User: The target is ribosome-binding factor A from Bacteria, and a small helical protein is the binder being changed.
Target sequence: MKRIDDVVRRVIGEALLDKVADPRIGLVSVTRVEVSPEFDTARVWVTVLGDSVVRERSLAGLRSAAPFLQSEIAKAVRMRRVPRLRFLYDDAVDRGFRVDEALRGLGPETESGETGDGDGGRSDA
Starting binder sequence: SKDEQVRQAAYFLLLVLPQERPDEAAYRELEPKILKLNPEDLIKEFKKRIEKIPDDPFLQKQAKKILKRMEEIAAQ

Here is the predicted structure of the unmutated complex.
Amino acid sequence: MKRIDDVVRRVIGEALLDKVADPRIGLVSVTRVEVSPEFDTARVWVTVLGDSVVRERSLAGLRSAAPFLQSEIAKAVRMRRVPRLRFLYDDAVDRGFRVDEALRGLGPETESGETGDGDGGRSDA
Amino acid sequence: SKDEQVRQAAYFLLLVLPQERPDEAAYRELEPKILKLNPEDLIKEFKKRIEKIPDDPFLQKQAKKILKRMEEIAAQ
């Protein structure tokens, strides 16, 4: 990971914790940043605690906060240009959690095959 | 379910905690407990671990915020 990627990740993470007050943004963590070689964009992977509704609201709030976050980056880092931020969802937490759950043999795995849409019908072969 | 939501929040918190030695051993100790402990005992375990976080004010604040969310979910 490039040094600039780590600095930008830290700046965004700290700003989200202390300076951004958008109520749409839930509990988020910046997991990875990739600043383009030309410094015109930065991909910002985030994970969000909650269901898909909370996730989408949080992403919308993050996109609305992007100009403020870009100004924070500009204050902290001397760059030829300040990158536009592209927020991407990192679902590694959800995937890791479900894999661990399955490997330990806990109940949710046995229920996945019973989530058919039609109630009252089990006459299928 | 509330229990599943607390467990997901615990896993989210685990990813925030420092993964360096000696804290690497704490991570491996806590991860299996996420699926085994009831929500209240799980919250107690993570509270103890947060108290051991190195002097990093932003990490401590982040971890405490997630822990508070776990407590709120469990209380619903």
All structures and binding effects discussed here are computed predictions; nothing has been measured. The first step makes two replacements in the starting design, F12W in helix 1 and K36R in helix 2. What happens?

Expert: The pair is predicted to impair binding, so the starting design stays the current lead. In that design, the binder's Phe12 lies against the target's Leu27, Val28, Ser29, Thr47, Val48 and Leu49, while the binder's Lys36 only grazes the target's Arg104. With both replacements, the model finds no bound arrangement it can trust, so there are no new contacts to read. Trp is bulkier than Phe and may not fit among those residues, but the two changes came together and the blame cannot be divided.

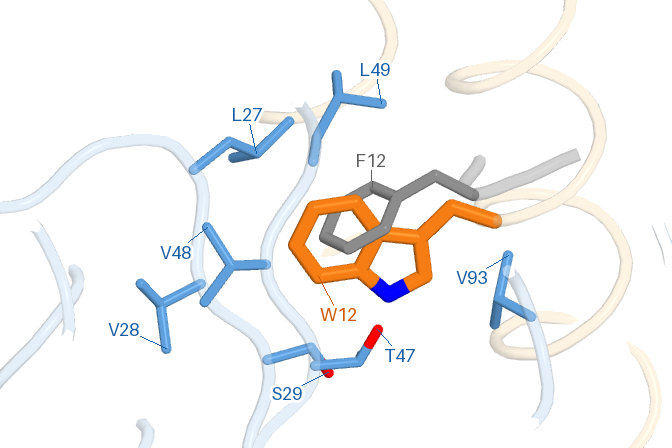
F12W, with the old side chain in gray, the new one in orange, and the target's Leu27, Val28, Ser29, Thr47, Val48, Leu49 and Val93 in blue. Only one of the repeated predictions is pictured each time, with dashes for its possible hydrogen bonds; some don't hold up in repeat predictions, and the text doesn't count them.

User: The next step is K65Q, in helix 4. Does removing that positive charge matter?

Expert: Predicted affinity is essentially unchanged, and the replacement is not carried forward. Lys65 of the binder rests on the target's Leu27; Gln65 rests on the target's Leu17 instead. One nonpolar neighbor is exchanged for another. Since Lys65 has no charged partner on the target here, losing its charge probably costs little.

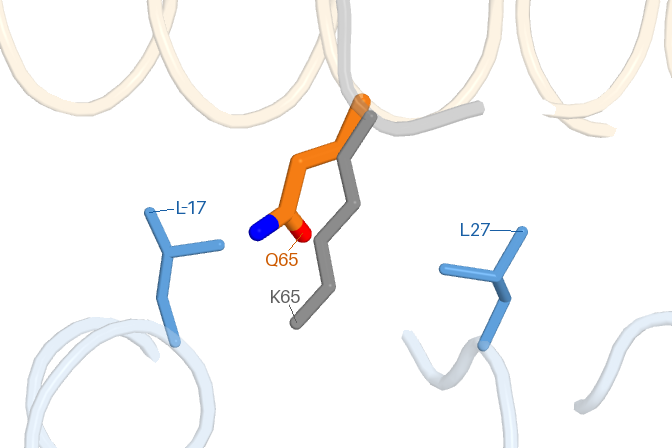
K65Q beside the target's Leu17 and Leu27.

User: Now position 12 again, with F12E, alongside P32D in helix 2. How does that pair do?

Expert: It is disfavored by the calculation, and the current lead is still the starting design. Phe12 has the broad set of mostly nonpolar target neighbors already described, whereas the binder's Pro32 has no steady contact with the target. The double variant again gives no dependable bound arrangement. A likely reason is that Glu12 would place a negative charge among nonpolar residues, although P32D was not tested separately.

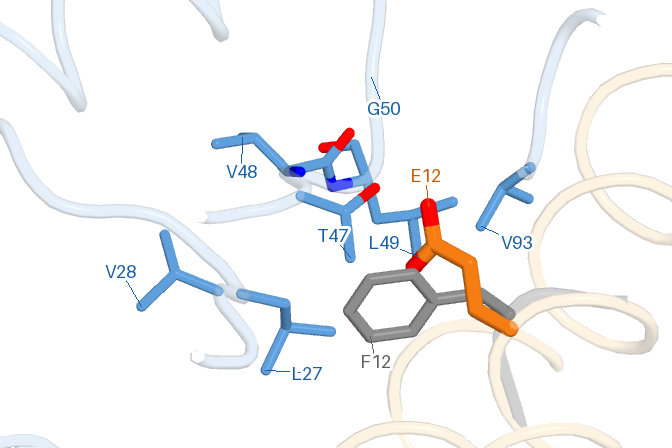
F12E laid onto the earlier design's pose, with the target's Leu27, Val28, Thr47, Val48, Leu49, Gly50 and Val93.

User: What about a much smaller change, A9S in helix 1?

Expert: That single replacement is predicted to diminish binding, so Ala9 stays. In the current lead, the binder's Ala9 sits against the target's Leu49. With Ser9, the model no longer settles on a reliable pose. Ser is close to Ala in size but adds a polar hydroxyl, which may be unwelcome beside Leu49. The contacts alone do not show why so small a change has this effect.

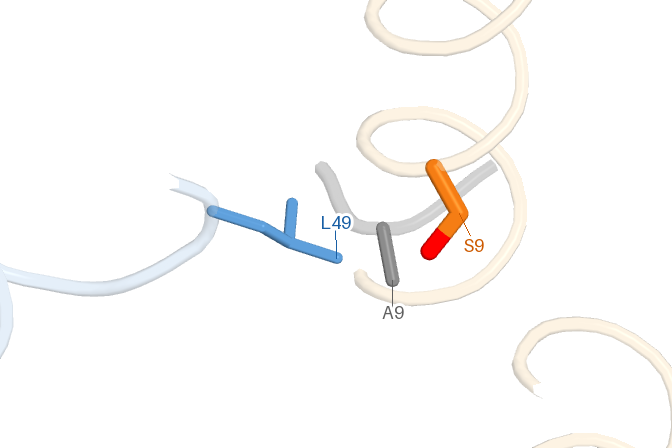
A9S beside the target's Leu49.

User: Next is E4W, also in helix 1. It replaces an acid with a large aromatic residue. What is the result?

Expert: The calculation shows no real change in binding, and Glu4 is kept. Glu4 of the binder touches the target's Phe97 but lies near the target's Glu101, which has the same negative charge. Trp4 touches both Phe97 and Glu101. Elsewhere, the binder's Leu15 gains contact with the target's Ala92, and the binder's Gln62 gains a hydrogen bond to the target's Ser29. Those additions look useful, yet the prediction does not move, and the contacts do not say why.

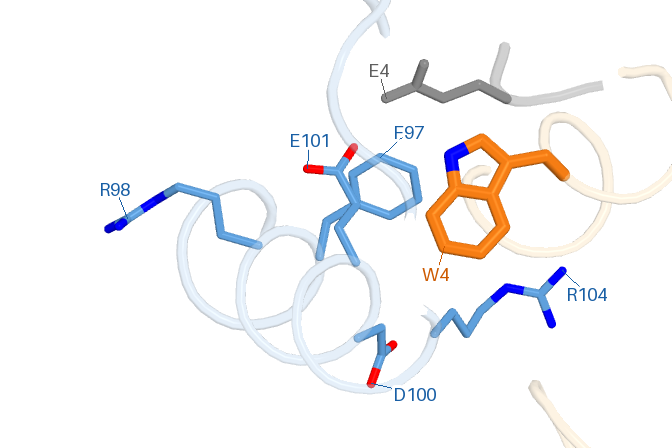
E4W beside the target's Phe97, Arg98, Asp100, Glu101 and Arg104.

User: The following step combines F12V with I34L, in helices 1 and 2. Can a smaller nonpolar side chain work at position 12?

Expert: Not in this pairing, which is predicted to bind more weakly than the current lead. The starting design is retained. Phe12 has its wide contact with the target, while the binder's Ile34 has no steady target contact. The combined variant yields no trustworthy pose. Val is nonpolar but much smaller than Phe, so it probably leaves part of that surface uncovered. I34L was never tried alone, so its share remains unknown.

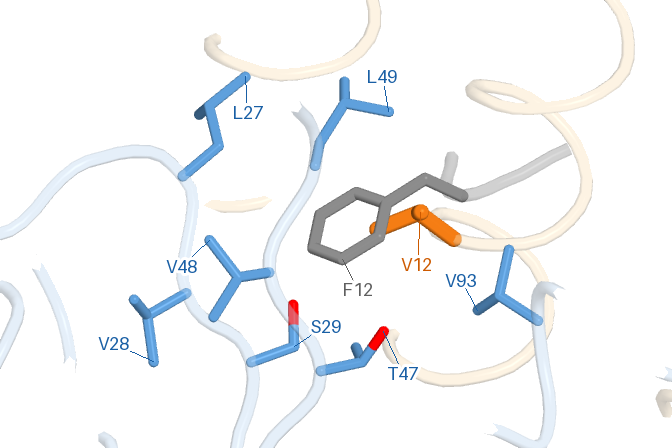
F12V beside the target's Leu27, Val28, Ser29, Thr47, Val48, Leu49 and Val93.

User: Then comes P32Q, on its own, in helix 2. What does it do?

Expert: Predicted binding stays about the same, and Pro32 remains. Neither Pro32 nor Gln32 makes a steady contact with the target. With no direct interaction gained or lost, a neutral result is unsurprising.

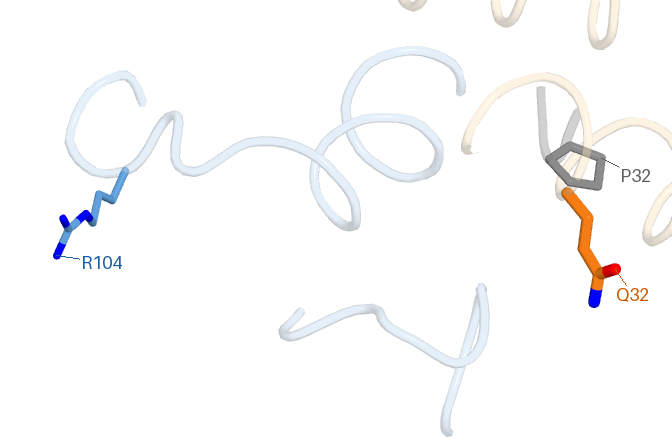
P32Q beside the target's Arg104.

User: Now two replacements together, E4R in helix 1 and L35I in helix 2. How do they fare?

Expert: Together they are predicted to improve binding, and both are carried into a new current lead. Glu4 was near the target's like-charged Glu101; Arg4 forms a salt bridge with Glu101 and still touches the target's Phe97, though it also comes near the target's Arg98, another positive charge. At position 35, Leu touched the target's Phe97, Asp100 and Arg104, while Ile touches only Arg104. The reversed charge at position 4 is a plausible source of the gain, but no variant here separates the two changes.

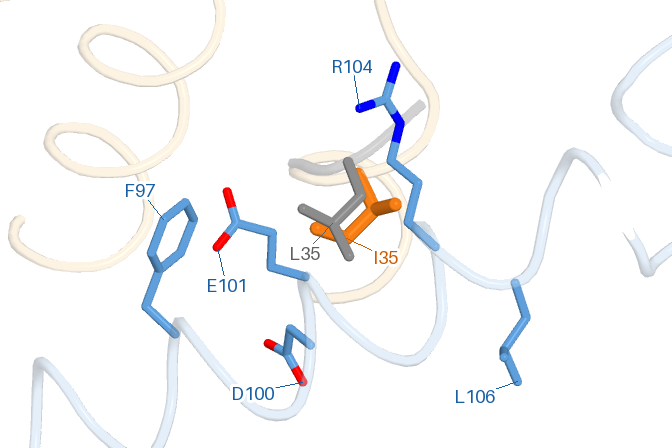
L35I beside the target's Phe97, Asp100, Glu101, Arg104 and Leu106.

User: With Arg4 and Ile35 in place, the next step is R69S in helix 4. Is a shorter polar residue acceptable there?

Expert: It is predicted to impair binding, so Arg69 is kept. Arg69 of the binder lies against the target's Leu27, and Ser69 hardly reaches it. The binder's Gln62 gains a hydrogen bond to the target's Ser29, but the overall prediction still falls. The likeliest explanation is length: Ser is too short to replace the contact made by Arg.

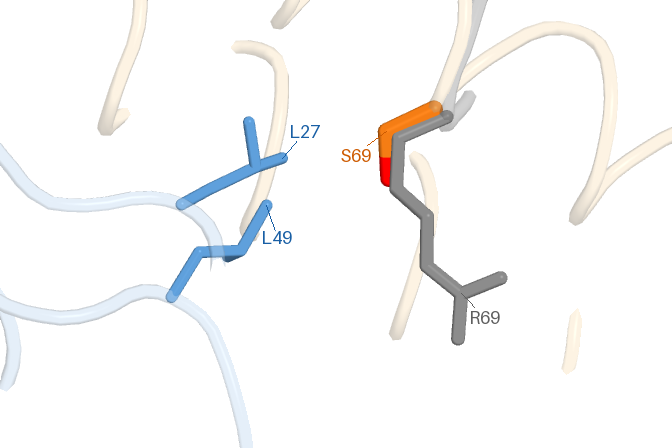
R69S beside the target's Leu27 and Leu49.

User: Position 12 comes up once more, with F12Y. This keeps the ring and adds a hydroxyl. What does that do?

Expert: Predicted affinity is lower, and Phe12 stays in the current lead. Tyr12 does form hydrogen bonds, to the target's Ser29 side chain and to the backbone of the target's Ser29 and Thr47. It also touches the target's Thr47 and Val93. What it loses is the contact with Leu27, Val28, Val48 and Leu49. Elsewhere, the binder's Tyr11 touches the target's Asp100, and Gln62 bonds to Ser29. The added polar group seems a poor match for a mainly nonpolar site, even with new hydrogen bonds.

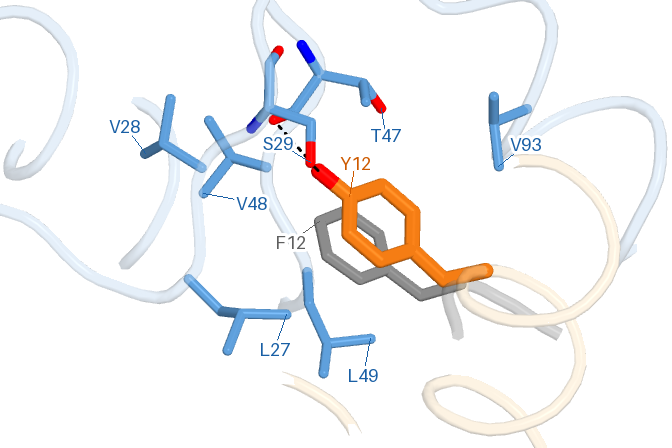
F12Y beside the target's Leu27, Val28, Ser29, Thr47, Val48, Leu49 and Val93.

User: What about L15Y, further along helix 1?

Expert: This one is favored by the calculation, and Tyr15 joins Arg4 and Ile35 in the new current lead. The binder's Leu15 touches the target's Val93. Tyr15 keeps that contact and adds the target's Thr31. As a single replacement, it can be credited with the predicted gain, which probably reflects the greater reach of the larger aromatic side chain.

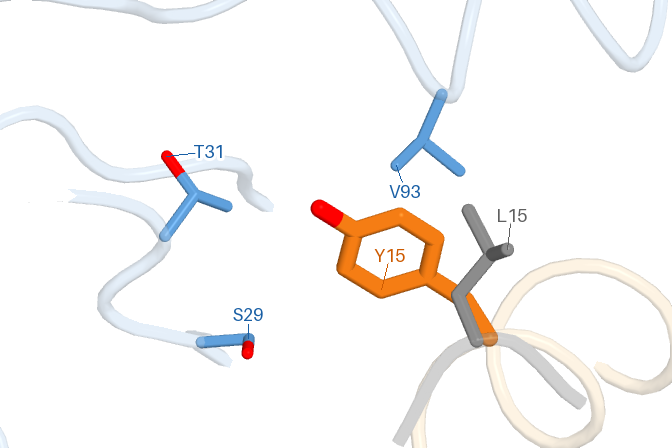
L15Y beside the target's Ser29, Thr31 and Val93.

User: Next, position 35 is changed again, with I35F. How does Phe compare with Ile?

Expert: Phe35 is predicted to bind more tightly, so it replaces Ile35 in the current lead. Ile35 touches the target's Arg104 and Leu106. Phe35 keeps both and adds the target's Phe97, Asp100 and Glu101, consistent with a larger side chain covering more surface. The binder's Tyr11 and Tyr27 also each gain a hydrogen bond to the target's Asp100. There are losses too: the binder's Asp56 gives up a salt bridge with the target's Arg10, and the binder's Phe58 no longer touches Arg10.

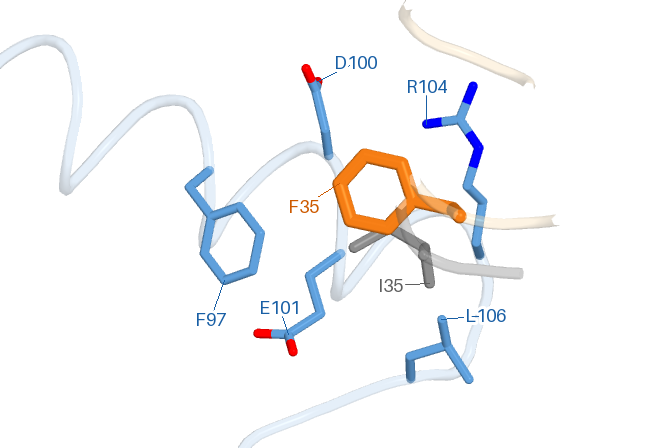
I35F beside the target's Phe97, Asp100, Glu101, Arg104 and Leu106.

User: The next step is D3E, near the start of helix 1. Does one extra carbon in the side chain matter?

Expert: It makes no clear difference to predicted binding, and Asp3 stays. Neither acid makes a steady contact with the target. The binder's Arg4 does come near the target's like-charged Arg98 in this variant, without a noticeable effect on the outcome. Since Asp and Glu carry the same charge and neither touches the target, little change would be expected.

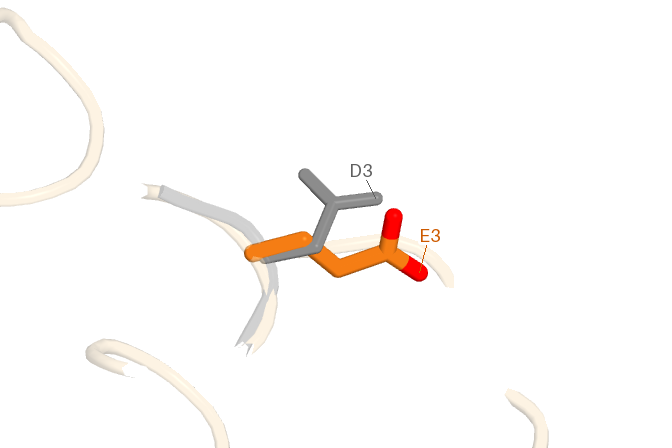
D3E, with no target residue close enough to be drawn.

User: And F58S, in helix 4?

Expert: Predicted affinity holds about level, so Phe58 is retained but does not look essential. In the current lead, Phe58 touches the target's Glu14 and Leu17; Ser58 keeps only Glu14. The binder's Glu31 also loses its contact with the target's Asp100. Losing a large aromatic ring might be expected to cost more. Perhaps this edge of the interface contributes little, but the contacts do not settle it.

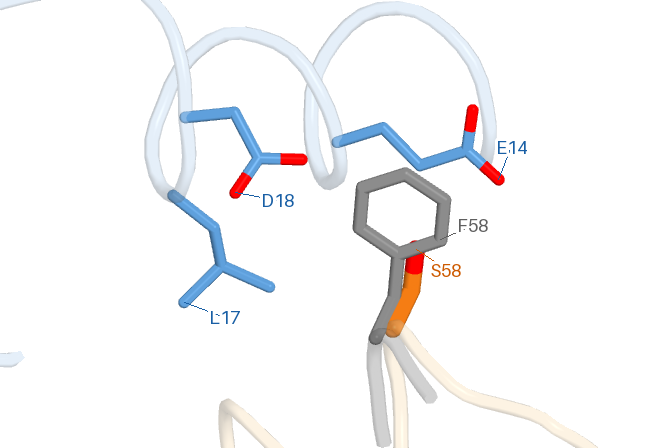
F58S beside the target's Glu14, Leu17 and Asp18.

User: Nearby in helix 4, K61Q would remove a positive charge. What is predicted?

Expert: Binding is predicted to be much the same, and Lys61 remains. Lys61 touches the target's Leu17 and forms a salt bridge with the target's Asp18. Gln61 loses both interactions but makes a hydrogen bond to the backbone of Leu17. That new bond may offset the lost salt bridge, which would fit the level result.

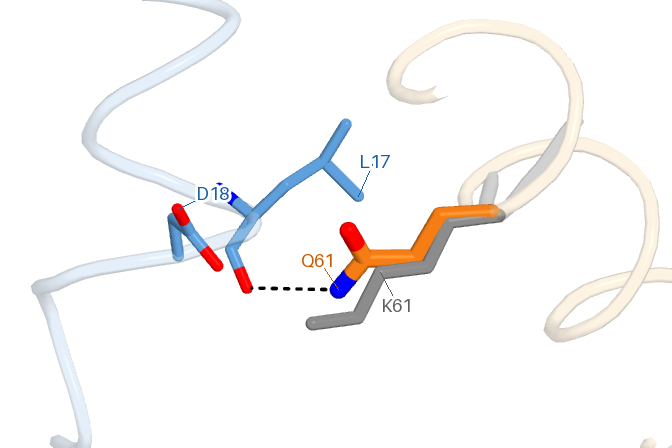
K61Q beside the target's Leu17 and Asp18.

User: Back in helix 1, the next replacement is R7I. Would a nonpolar side chain suit that position?

Expert: It is predicted to weaken binding, so the current lead keeps Arg7. Arg7 lies along the target's Phe97, whereas Ile7 touches the target's Leu106 instead. Gln62 gains a hydrogen bond to Ser29, but other contacts disappear: Phe12 with Val28, Tyr27's hydrogen bond to Asp100, and Glu31 with Asp100. Arg's longer side chain is probably better able to cover Phe97.

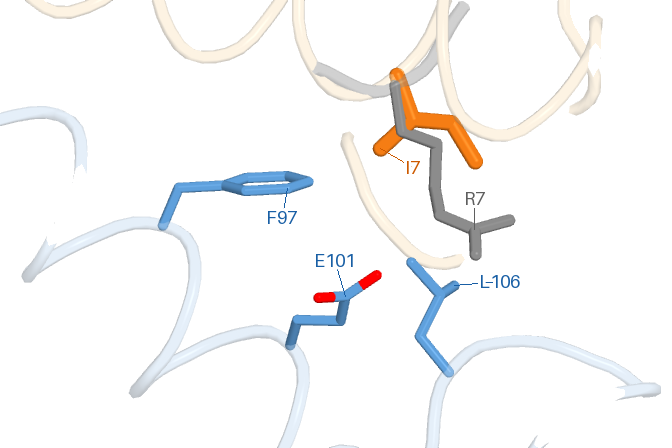
R7I beside the target's Phe97, Glu101 and Leu106.

User: Now R4E and R7F are made together, both in helix 1. What does the calculation say?

Expert: The pair is predicted to bind far more weakly, and neither replacement is adopted. Arg4 touches Phe97 and forms a salt bridge with Glu101; Glu4 instead puts a negative charge near that acid. Arg7 lies against Phe97, which Phe7 scarcely meets. Losing the attraction to Glu101 is a likely contributor, but the effects of the two changes cannot be separated.

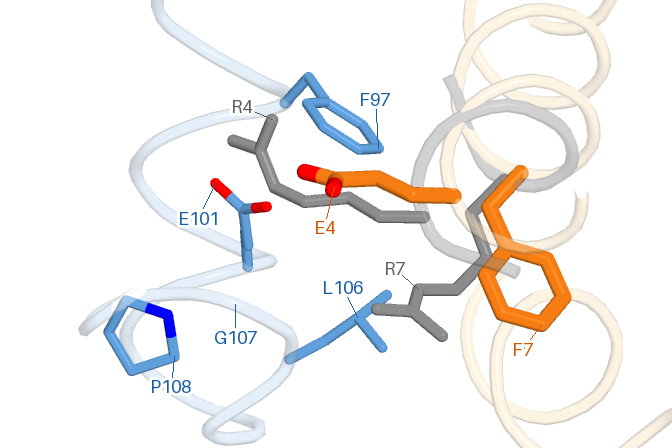
R4E and R7F beside the target's Phe97, Glu101, Leu106, Gly107 and Pro108.

User: Which design is the overall best, and what does it teach about this target?

Expert: The best is the current lead reached with I35F. It differs from the starting design by E4R, L15Y and L35F, and is predicted to bind far more tightly than that design.
Final binder sequence: SKDRQVRQAAYFLLYVLPQERPDEAAYRELEPKIFKLNPEDLIKEFKKRIEKIPDDPFLQKQAKKILKRMEEIAAQ

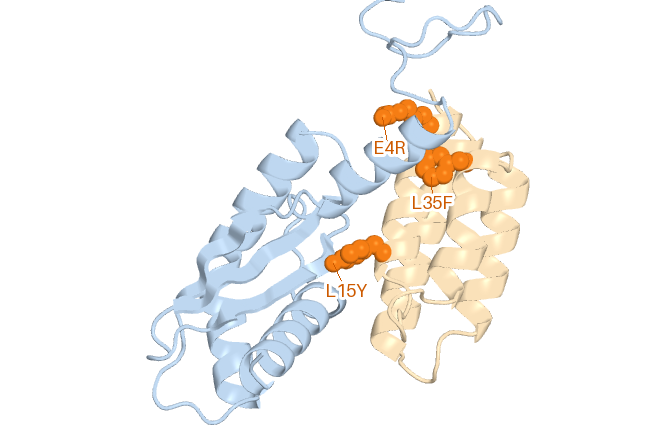
The whole final complex, with the target in pale blue, the binder in pale orange, and the side chains that differ from the start as orange spheres.

The predictions favor a binder whose helix 1 places Phe at position 12, against the target's Val28, Thr47, Val48 and Leu49. Tyr does worse there by itself; Trp, Glu and Val also do worse, though each was tested with a second change. Beside it, position 9 favors small, nonpolar Ala over Ser.

Around the target's Phe97 and Glu101, long, positively charged side chains look suitable. Arg7 is preferred to Ile, and Arg4 can pair with Glu101. An acid at position 4 is best avoided, although both steps that swapped Glu and Arg there included another change.

Large aromatic residues suit two more positions: Tyr15, which reaches Thr31 and Val93, and Phe35, which spans Phe97 to Leu106 and is favored over Ile. In helix 4, Arg69 should stay long enough to cover Leu27. Positions 58, 61 and 65 tolerate the replacements tried, so they offer more freedom, at least in these predictions.